# Mutating a nanobody against a bacterial GIY-YIG domain-containing protein

The starting design was a nanobody modelled against a bacterial GIY-YIG domain-containing protein. It lay across a strand of the target, the end of a helix and the loop following that helix.

Target sequence: MTWYFYVVQTVKGALYAGITTNVRRRYHEHVTGSRKAAKFLRANPPSKLVFKCRIGSRSLALKVEYRFKRLPKRSKEAIIRTGVLHFDRKSGEIQQ

Starting nanobody: EVQLVESGGGLVQAGGSLRLSCVASGIDFDDVYNAWYRQPPGNERDWVATISFIGINYADSVKGRFTVSRDNAKNTLYLQMNSLEPEDTATYYCWDNSNQIWGQGTLVTVSS

Modelled complex:
């Protein structure tokens, strides 16, 4: 089962990061505001999907998600703007 | 195994044009996220352009001069470089986000 890392931008411009095996399904759950949607996105309506990247294992995807969430705002914005994410496939450390 | 192979580099006069290719093998078309980077002599790799599910983005220094396109039938990405300047001299690399791999690079030299 292949896991993806993705980022959603809210109507007010905030970023939400997550992991899933199916980005289209998960994004649709967030957009519709169903009980499956993340609490943050029910309170802060999603505007668009701004990034996705195939990772592989759930364990590696969780590490990448954790590292992304701890990046400086400028670094998160650069990843969104360029559309690229460099990470170590063993540790999940985000490079640059 | 996943491989990216760049080609099309060479020597070109300032003001000229060149088209680079990046051929992917071992990658599913659905998941091809590619970026072009370049590394000028003695410098770090700089991002040039990305093609993704949301569109195509360019670095400010190449906007309006470079164009990324894709031919799914050939599993190939292209970088069309027009109005080349000596500052565009670099080794150009293709990058795949999903597999976190680089190609070998192709050298572009722009002479004045």
């Amino acid at each position: 089962m292949t896991w993806y890392f993705y980022v959603v931008q809210t109507v007010k411009g905030a970023l939400y990061a997550g992991i899933t095996t199916n980005v289209r399904r998960r994004y649709h759950e967030h957009v519709t505001g169903s009980r499956k949607a993340a609490k943050f996105l029910r309170a802060n309506p999603p505007s668009k999907l701004v990034f996705k990247c195939r990772i592989g294992s759930r364990s590696l995807a969780l590490k990448v998600e954790y590292r992304f969430k701890r990046l400086p705002k400028r670094s998160k914005e650069a990843i969104i703007r360029t559309g690229v994410l460099h990470f170590d496939r063993k540790s999940g450390e985000i490079q640059q | 195994e996943v491989q990216l192979v760049e080609s099309g580099g060479g020597l070109v006069q300032a003001g000229g044009s060149l088209r680079l290719s990046c051929v992917a093998s071992g990658i599913d078309f659905d998941d091809v996220y590619n970026a072009w980077y370049r590394q000028p002599p003695g410098n770090e790799r700089d991002w040039v352009a990305t093609i993704s599910f949301i569109g195509i983005n360019y670095a400010d220094s190449v906007k309006g001069r470079f164009t990324v396109s894709r031919d799914n039938a050939k599993n190939t990405l292209y970088l069309q470089m027009n109005s080349l300047e000596p500052e565009d001299t670099a080794t150009y690399y293709c990058w795949d986000n999903s597999n976190q791999i680089w190609g070998q690079g192709t050298l572009v030299t722009v002479s004045s």

All structures and binding changes described here were predicted by computation, not observed in experiments. Residues are numbered sequentially along each chain, not by an antibody scheme, and belong to the nanobody unless marked as the target's.

Tyr33 in CDR1 and Phe53 in CDR2 met the strand around target Lys52. Trp47, Thr50 and Asn57 gathered at the helix end, by target Arg81 and Thr82. CDR3 ran along the loop, hydrogen bonding to its backbone, while Trp95 and Gln100 joined the framework residues Tyr37 and Trp102 around target His86. This design was the first reference. Each step mutated the current reference, and any variant that ranked higher replaced it.

## Step 1: Ser52→Thr/Ser98→Asn

Ser52 in CDR2 had no lasting contact, and Ser98 in CDR3 hydrogen bonded through its backbone to target Arg89. The variant ranked higher and became the reference. Asn98 kept that bond and rested against target Arg54, while Thr52 only grazed target Gly83. The added reach at position 98 was the likelier benefit, although neither mutation was tested alone.

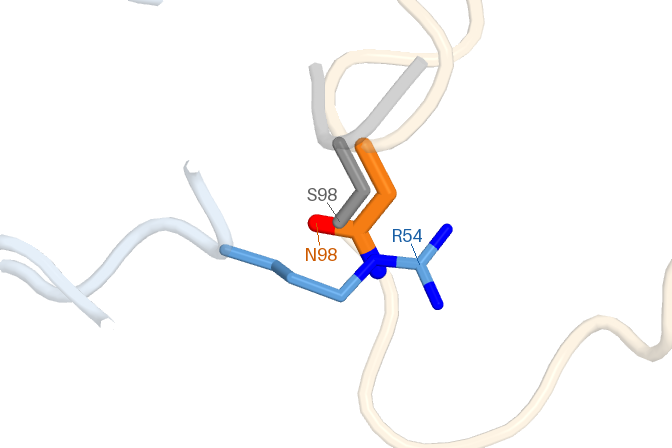
Ser98→Asn beside target Arg54, with the old side chain gray, the new one orange and target residues blue. Only one of the repeated predictions is pictured each time, with dashes for its possible hydrogen bonds; the description keeps to bonds found in a majority of the models.

## Step 2: Tyr33→Asn

Tyr33 lay against target Lys52 and hydrogen bonded to its backbone. Its replacement came out far ahead in the prediction and was carried forward. Asn33 bonded to the backbones of target Lys52 and Gly83, bridging strand and loop. Elsewhere, Asp31 gained a hydrogen bond and packing with target Tyr4, and Asn97 settled against target Leu85. A compact amide, able to donate and accept hydrogen bonds, probably suited this exposed backbone better than a bulky ring.

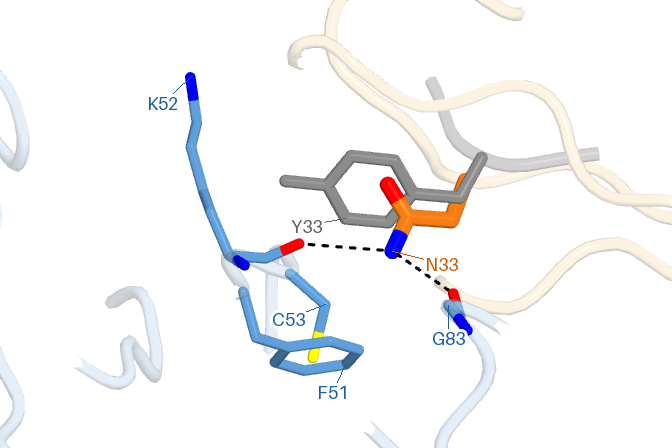
Tyr33→Asn among target Phe51, Lys52, Cys53 and Gly83.

## Step 3: Asn98→Tyr/Asn99→Gln

Asn98 touched target Arg54 and bonded through its backbone to target Arg89, which Asn99 merely brushed. This pair ranked higher, giving a new reference. Tyr98 retained the bond and covered target Arg54 and Ile55, while Gln99 remained peripheral. Ile54 took over from Phe53 against target Leu49 and Phe51, and Asn33 met target Cys53. The broad tyrosine ring may have helped by burying more of the strand.

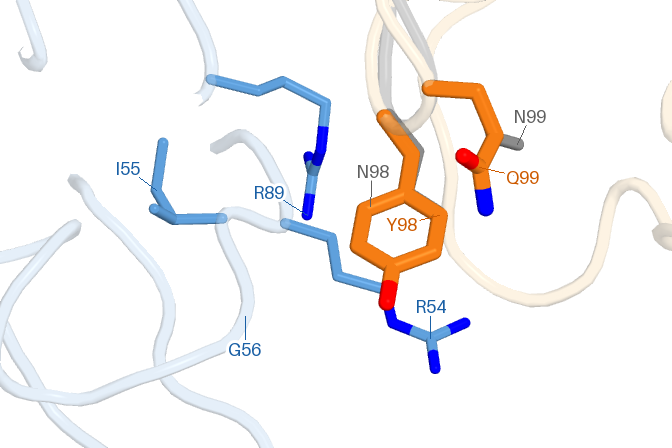
Asn98→Tyr/Asn99→Gln with target Arg54, Ile55, Gly56 and Arg89.

## Step 4: Tyr98→Arg/Gln100→Met

Tyr98 covered target Arg54 and Ile55, and Gln100 hydrogen bonded to the backbones of target Leu85 and Phe87. The variant fell far behind in the prediction and was dropped. Arg98 put a positive charge close to target Arg54. Met100 still lay along the loop but lacked the amide's hydrogen bonds, and Asn97 lost its hold on target Leu85. Charge repulsion and unpaired backbone groups could both have contributed.

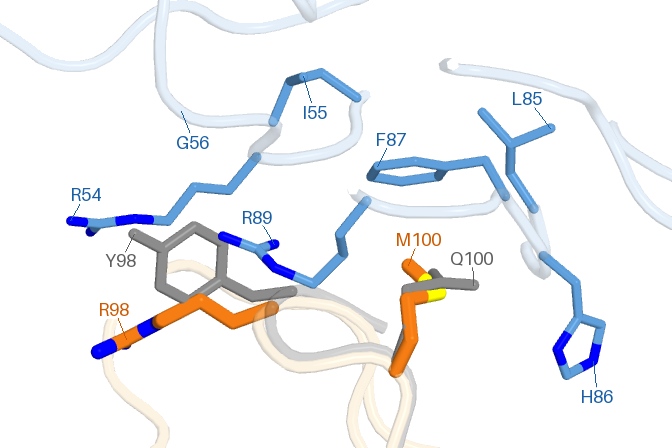
Tyr98→Arg/Gln100→Met with target Arg54, Ile55, Leu85, His86 and Phe87.

## Step 5: Trp95→Gln/Asn97→Asp

In CDR3, Trp95 leaned on target His86, and Asn97 bonded to the backbone of target Leu85. Mutating both gave a design that ranked lower. Gln95 still reached the histidine, but Asp97 made only glancing contacts, and Asn33 lost its bond to target Gly83. Aspartate's side chain cannot donate a hydrogen bond, which may explain the decline, though the smaller surface at position 95 could also have mattered.

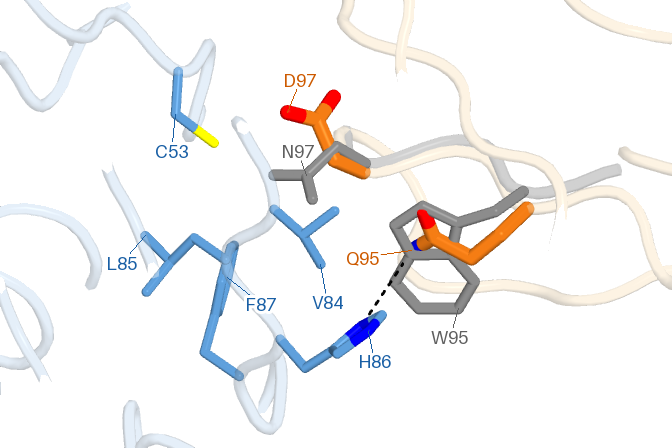
Trp95→Gln/Asn97→Asp near target Cys53, Val84, Leu85, His86 and Phe87.

## Step 6: Asn34→Met

Asn34 in CDR1 made no persistent contact with the target. The ranking was essentially unchanged, so the reference stayed. Met34 was equally uninvolved, suggesting that this position lay outside the interface.

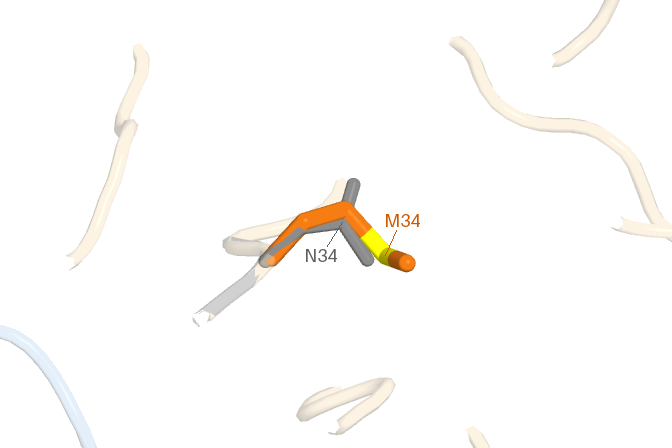
Asn34→Met, with no target residue close enough to be drawn.

## Step 7: Asn33→Tyr

Asn33 bridged the backbones of target Lys52 and Gly83 and touched target Cys53. Restoring tyrosine put the design behind in the prediction. The ring pressed against target Phe51, Lys52 and Gly83 and kept the bond to the lysine, but not that to the glycine. As in step 2, the polar bridge appeared to be worth more than aromatic packing.

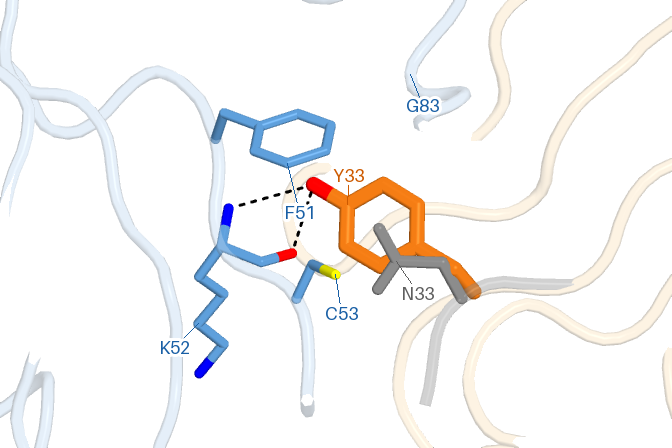
Asn33→Tyr among target Phe51, Lys52, Cys53 and Gly83.

## Step 8: Ile54→Leu/Asn57→Phe

In CDR2, Ile54 lay along the target strand from Leu49 to Lys52, and Asn57 bonded to the backbone of target Arg81. The variant ranked about level with the reference and was not kept. Leu54 preserved most of the strand contact, while Phe57 exchanged the hydrogen bond for packing against target Thr82 and Gly83, perhaps an even trade.

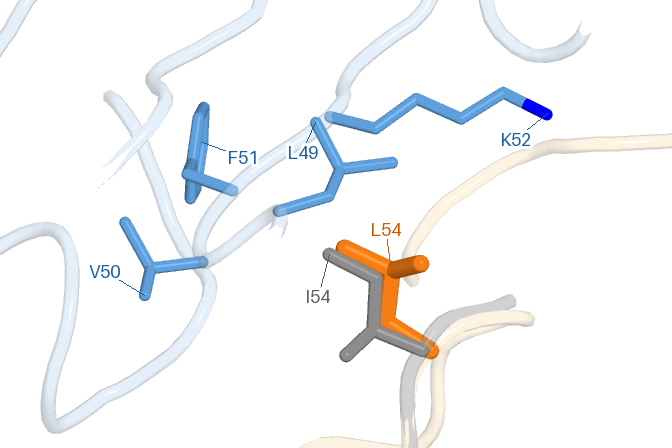
Ile54→Leu beside target Leu49, Val50, Phe51 and Lys52.

## Step 9: Asn57→Phe/Gln99→Asn

Asn57 held the backbone of target Arg81, whereas Gln99 only skimmed target Arg89. Again the prediction showed little difference, and the reference stood. Phe57 rested on target Thr82 and Gly83, and Asn99 stayed marginal. A similar result with a different partner mutation suggested that the hydrogen bond at position 57 was replaceable.

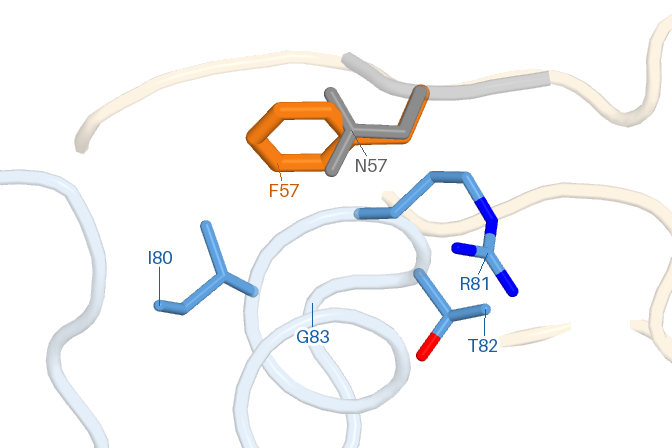
Asn57→Phe near target Ile80, Arg81, Thr82 and Gly83.

## Step 10: Asp31→His/Tyr98→Asp

Asp31 in CDR1 hydrogen bonded to target Tyr4 and formed a salt bridge with target Lys52, while Tyr98 covered target Arg54 and Ile55. This combination ranked lower. His31 had no stable contact, and Asp98 gained a salt bridge with target Arg54 but no longer reached target Ile55. The new charge pair apparently failed to repay the losses, which could not be assigned to either mutation alone.

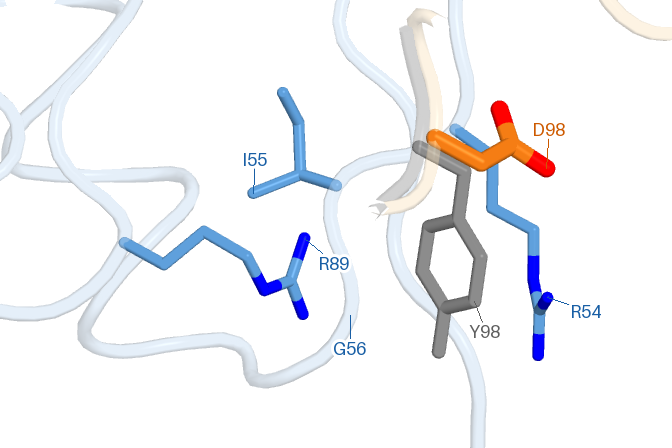
Tyr98→Asp with target Arg54, Ile55, Gly56 and Arg89.

## Step 11: Thr50→Trp/Tyr98→Phe

Thr50 in CDR2 bonded to the backbone of target Thr82 and fitted against target Gly83 and Val84. Tyr98 lay over target Arg54 and Ile55. The variant came out far behind in the prediction. Phe98 reproduced the tyrosine's contacts, so suspicion fell on Trp50, which lost touch with target Val84. Its bulk may have been hard to accommodate, but it bonded to the backbones of target Arg81 and Thr82, and the contacts did not explain so large a drop.

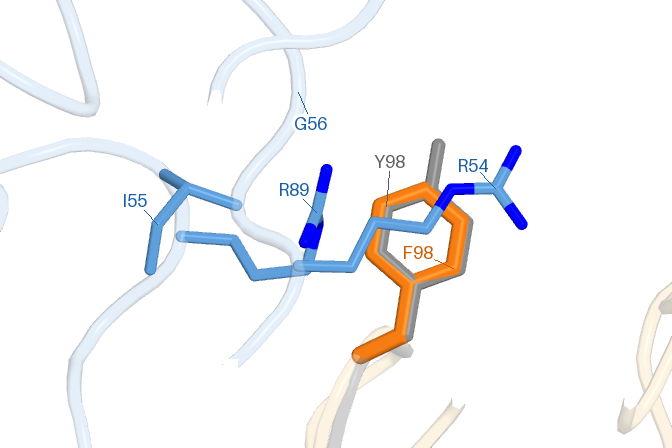
Tyr98→Phe with target Arg54, Ile55, Gly56 and Arg89.

## Step 12: Ile54→Leu

Ile54, which spanned target Leu49 to Lys52, was now mutated alone. The design ranked about the same, and isoleucine stayed. Leu54 covered target Leu49, Val50 and Phe51, so this hydrophobic patch seemed to accept either branching pattern.

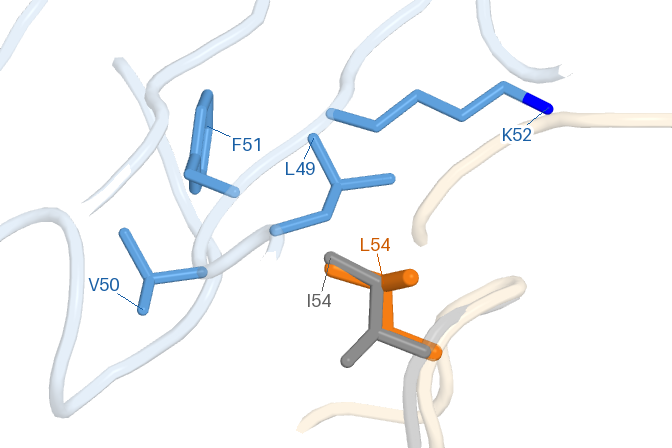
Ile54→Leu along target Leu49, Val50, Phe51 and Lys52.

## Step 13: Gln99→Asn

Gln99 had only a slight contact with target Arg89. Shortening it left the design roughly tied with the reference, which was retained. Asn99 touched the same residue just as lightly. Because this reversed part of step 3 without evident cost, it pointed to Tyr98 as the source of that gain.

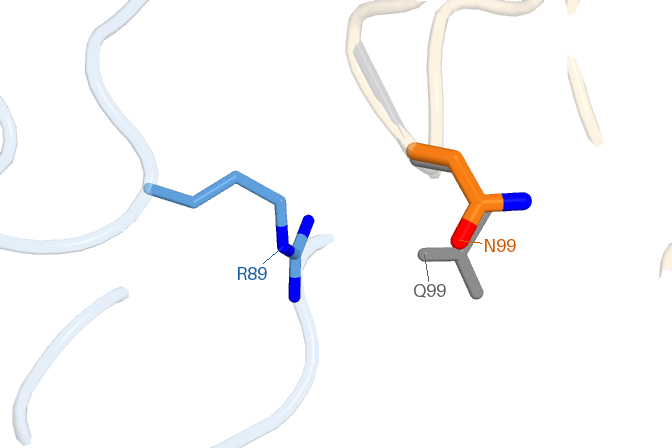
Gln99→Asn beside target Arg89.

## Step 14: Asn57→Tyr/Tyr98→Ser

Asn57 bonded to the backbone of target Arg81, and Tyr98 rested on target Arg54 and Ile55. The pair came out about even and was not adopted. Ser98 kept only the backbone bond to target Arg89. However, Tyr57 lay against target Thr82 and Gly83, and target Arg54 gained a salt bridge with Asp28 and packing from Val32. These contacts may have offset the loss of the ring at position 98.

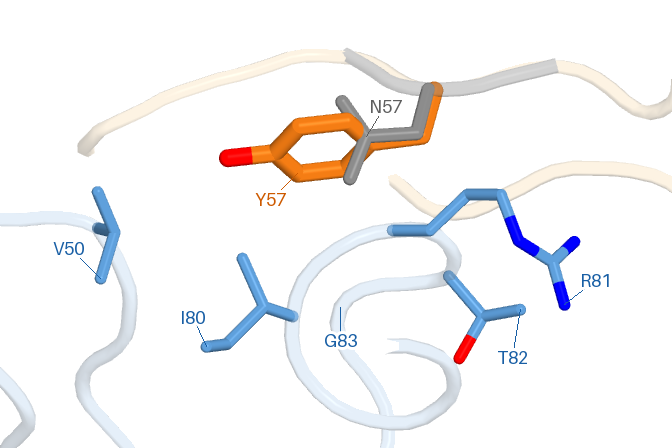
Asn57→Tyr near target Val50, Ile80, Arg81, Thr82 and Gly83.

## Step 15: Asn33→Phe/Phe53→Ser

Asn33 linked the backbones of target Lys52 and Gly83, while Phe53 scarcely reached that lysine. The resulting design ranked far lower. Phe33 lay against strand and loop without hydrogen bonding, and Ser53 bonded to the backbone of target Leu49. The nanobody shifted, and Asp31 lost target Tyr4 and Lys52. A nonpolar ring in place of the bridge was a plausible cause, though Ser53 may have contributed.

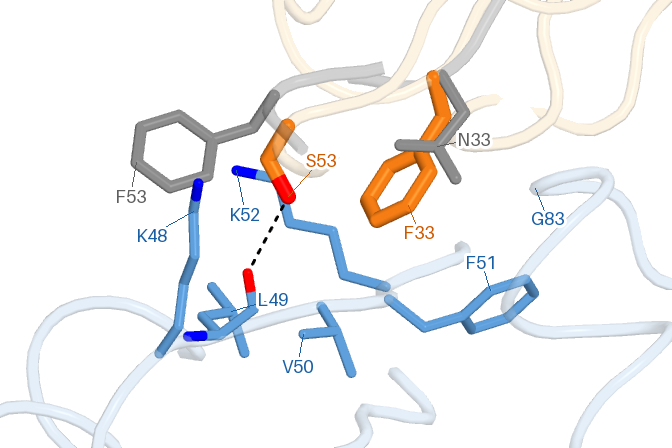
Asn33→Phe/Phe53→Ser near target Leu49 to Lys52 and Gly83, with the old nanobody laid onto the new pose.

## Step 16: Thr52→Ser/Gln99→Gly

Thr52 grazed target Gly83, and Gln99 grazed target Arg89. Trimming both hardly moved the ranking, and the reference remained. Ser52 had no lasting contact and Gly99 stayed at the margin, supporting the view that position 98 drove the gains in steps 1 and 3.

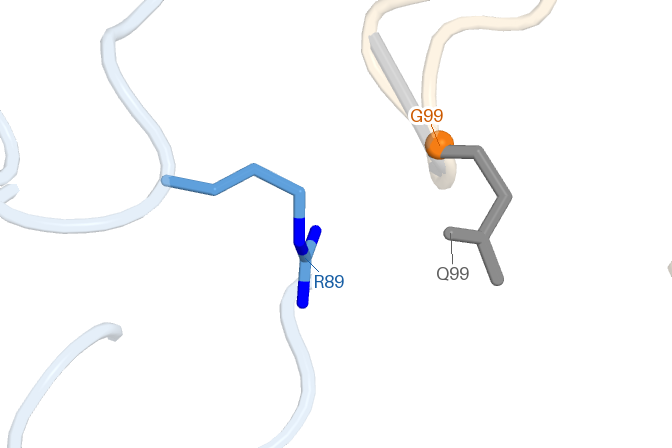
Gln99→Gly beside target Arg89.

## Step 17: Asp31→Glu

Asp31 packed and hydrogen bonded with target Tyr4 and paired with the charge of target Lys52. The longer acid ranked about level and was not carried forward. Glu31 kept only the hydrogen bond to the tyrosine, suggesting that the salt bridge was dispensable.

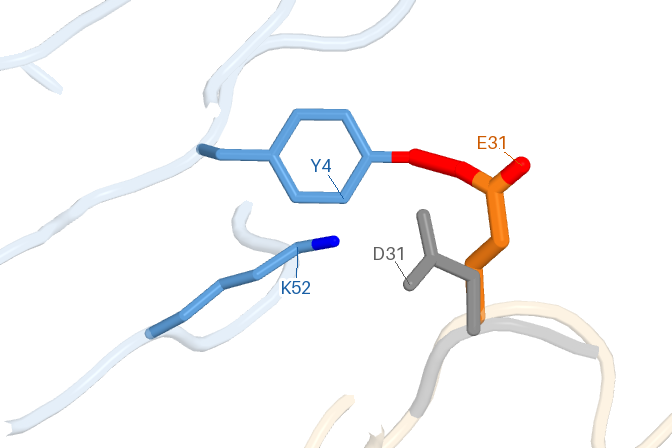
Asp31→Glu with target Tyr4 and Lys52.

## Step 18: Asn33→Gly/Ile54→Val

Asn33 bridged target Lys52 and Gly83, and Ile54 covered target Leu49 to Lys52. With both shortened, the design came out behind in the prediction. Gly33 made no stable contact, and Val54 reached only target Leu49 and Val50. Removing bulk at position 33 was probably insufficient without the amide, although reduced packing at position 54 could share the blame.

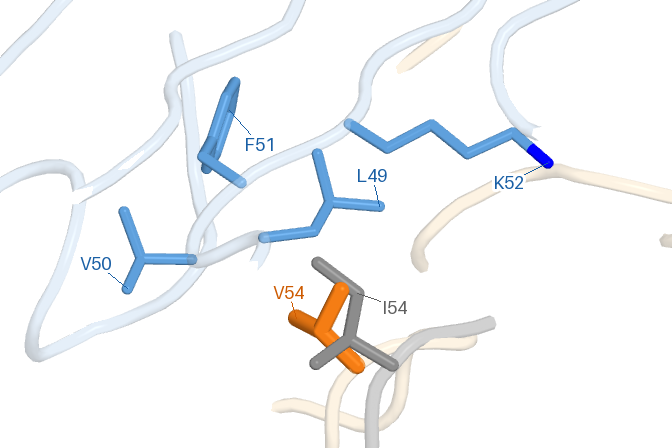
Ile54→Val beside target Leu49, Val50, Phe51 and Lys52.

## The final design and what the target wants

The best design was the reference established in step 3. It carried Tyr33→Asn/Ser52→Thr/Ser98→Tyr/Asn99→Gln, ranked far higher than the start and had a confidently predicted interface.

Final nanobody: EVQLVESGGGLVQAGGSLRLSCVASGIDFDDVNNAWYRQPPGNERDWVATITFIGINYADSVKGRFTVSRDNAKNTLYLQMNSLEPEDTATYYCWDNYQQIWGQGTLVTVSS

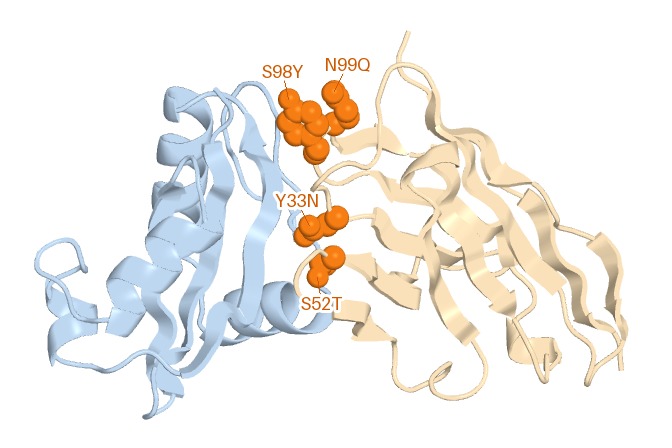
The final complex, with the target pale blue, the nanobody pale orange and side chains that differ from the start as orange spheres.

The predictions favored a binder that hydrogen bonds to the exposed backbone of the target's strand and loop. The clearest preference was for asparagine at position 33, bridging target Lys52 and Gly83. The amides of Asn97 and Gln100 and the small, polar Thr50 appeared to serve similarly, although they were changed only in paired mutations.

Around these bonds, the predictions favored tyrosine at position 98 over target Arg54 and Ile55, though serine sufficed alongside Tyr57. They also supported isoleucine or leucine at position 54 on the hydrophobic patch, and an acid at position 31 facing target Tyr4. Tyr37, Trp95 and Trp102 surrounded target His86, but their individual contributions were untested. Positions 34, 52, 57 and 99 tolerated the substitutions tried.

The predictions argued against a ring or glycine at position 33. With less certainty, because the mutations came in pairs, they also disfavored tryptophan at position 50, a charge at position 98, and losing the acid at position 31 or the amides at positions 97 and 100.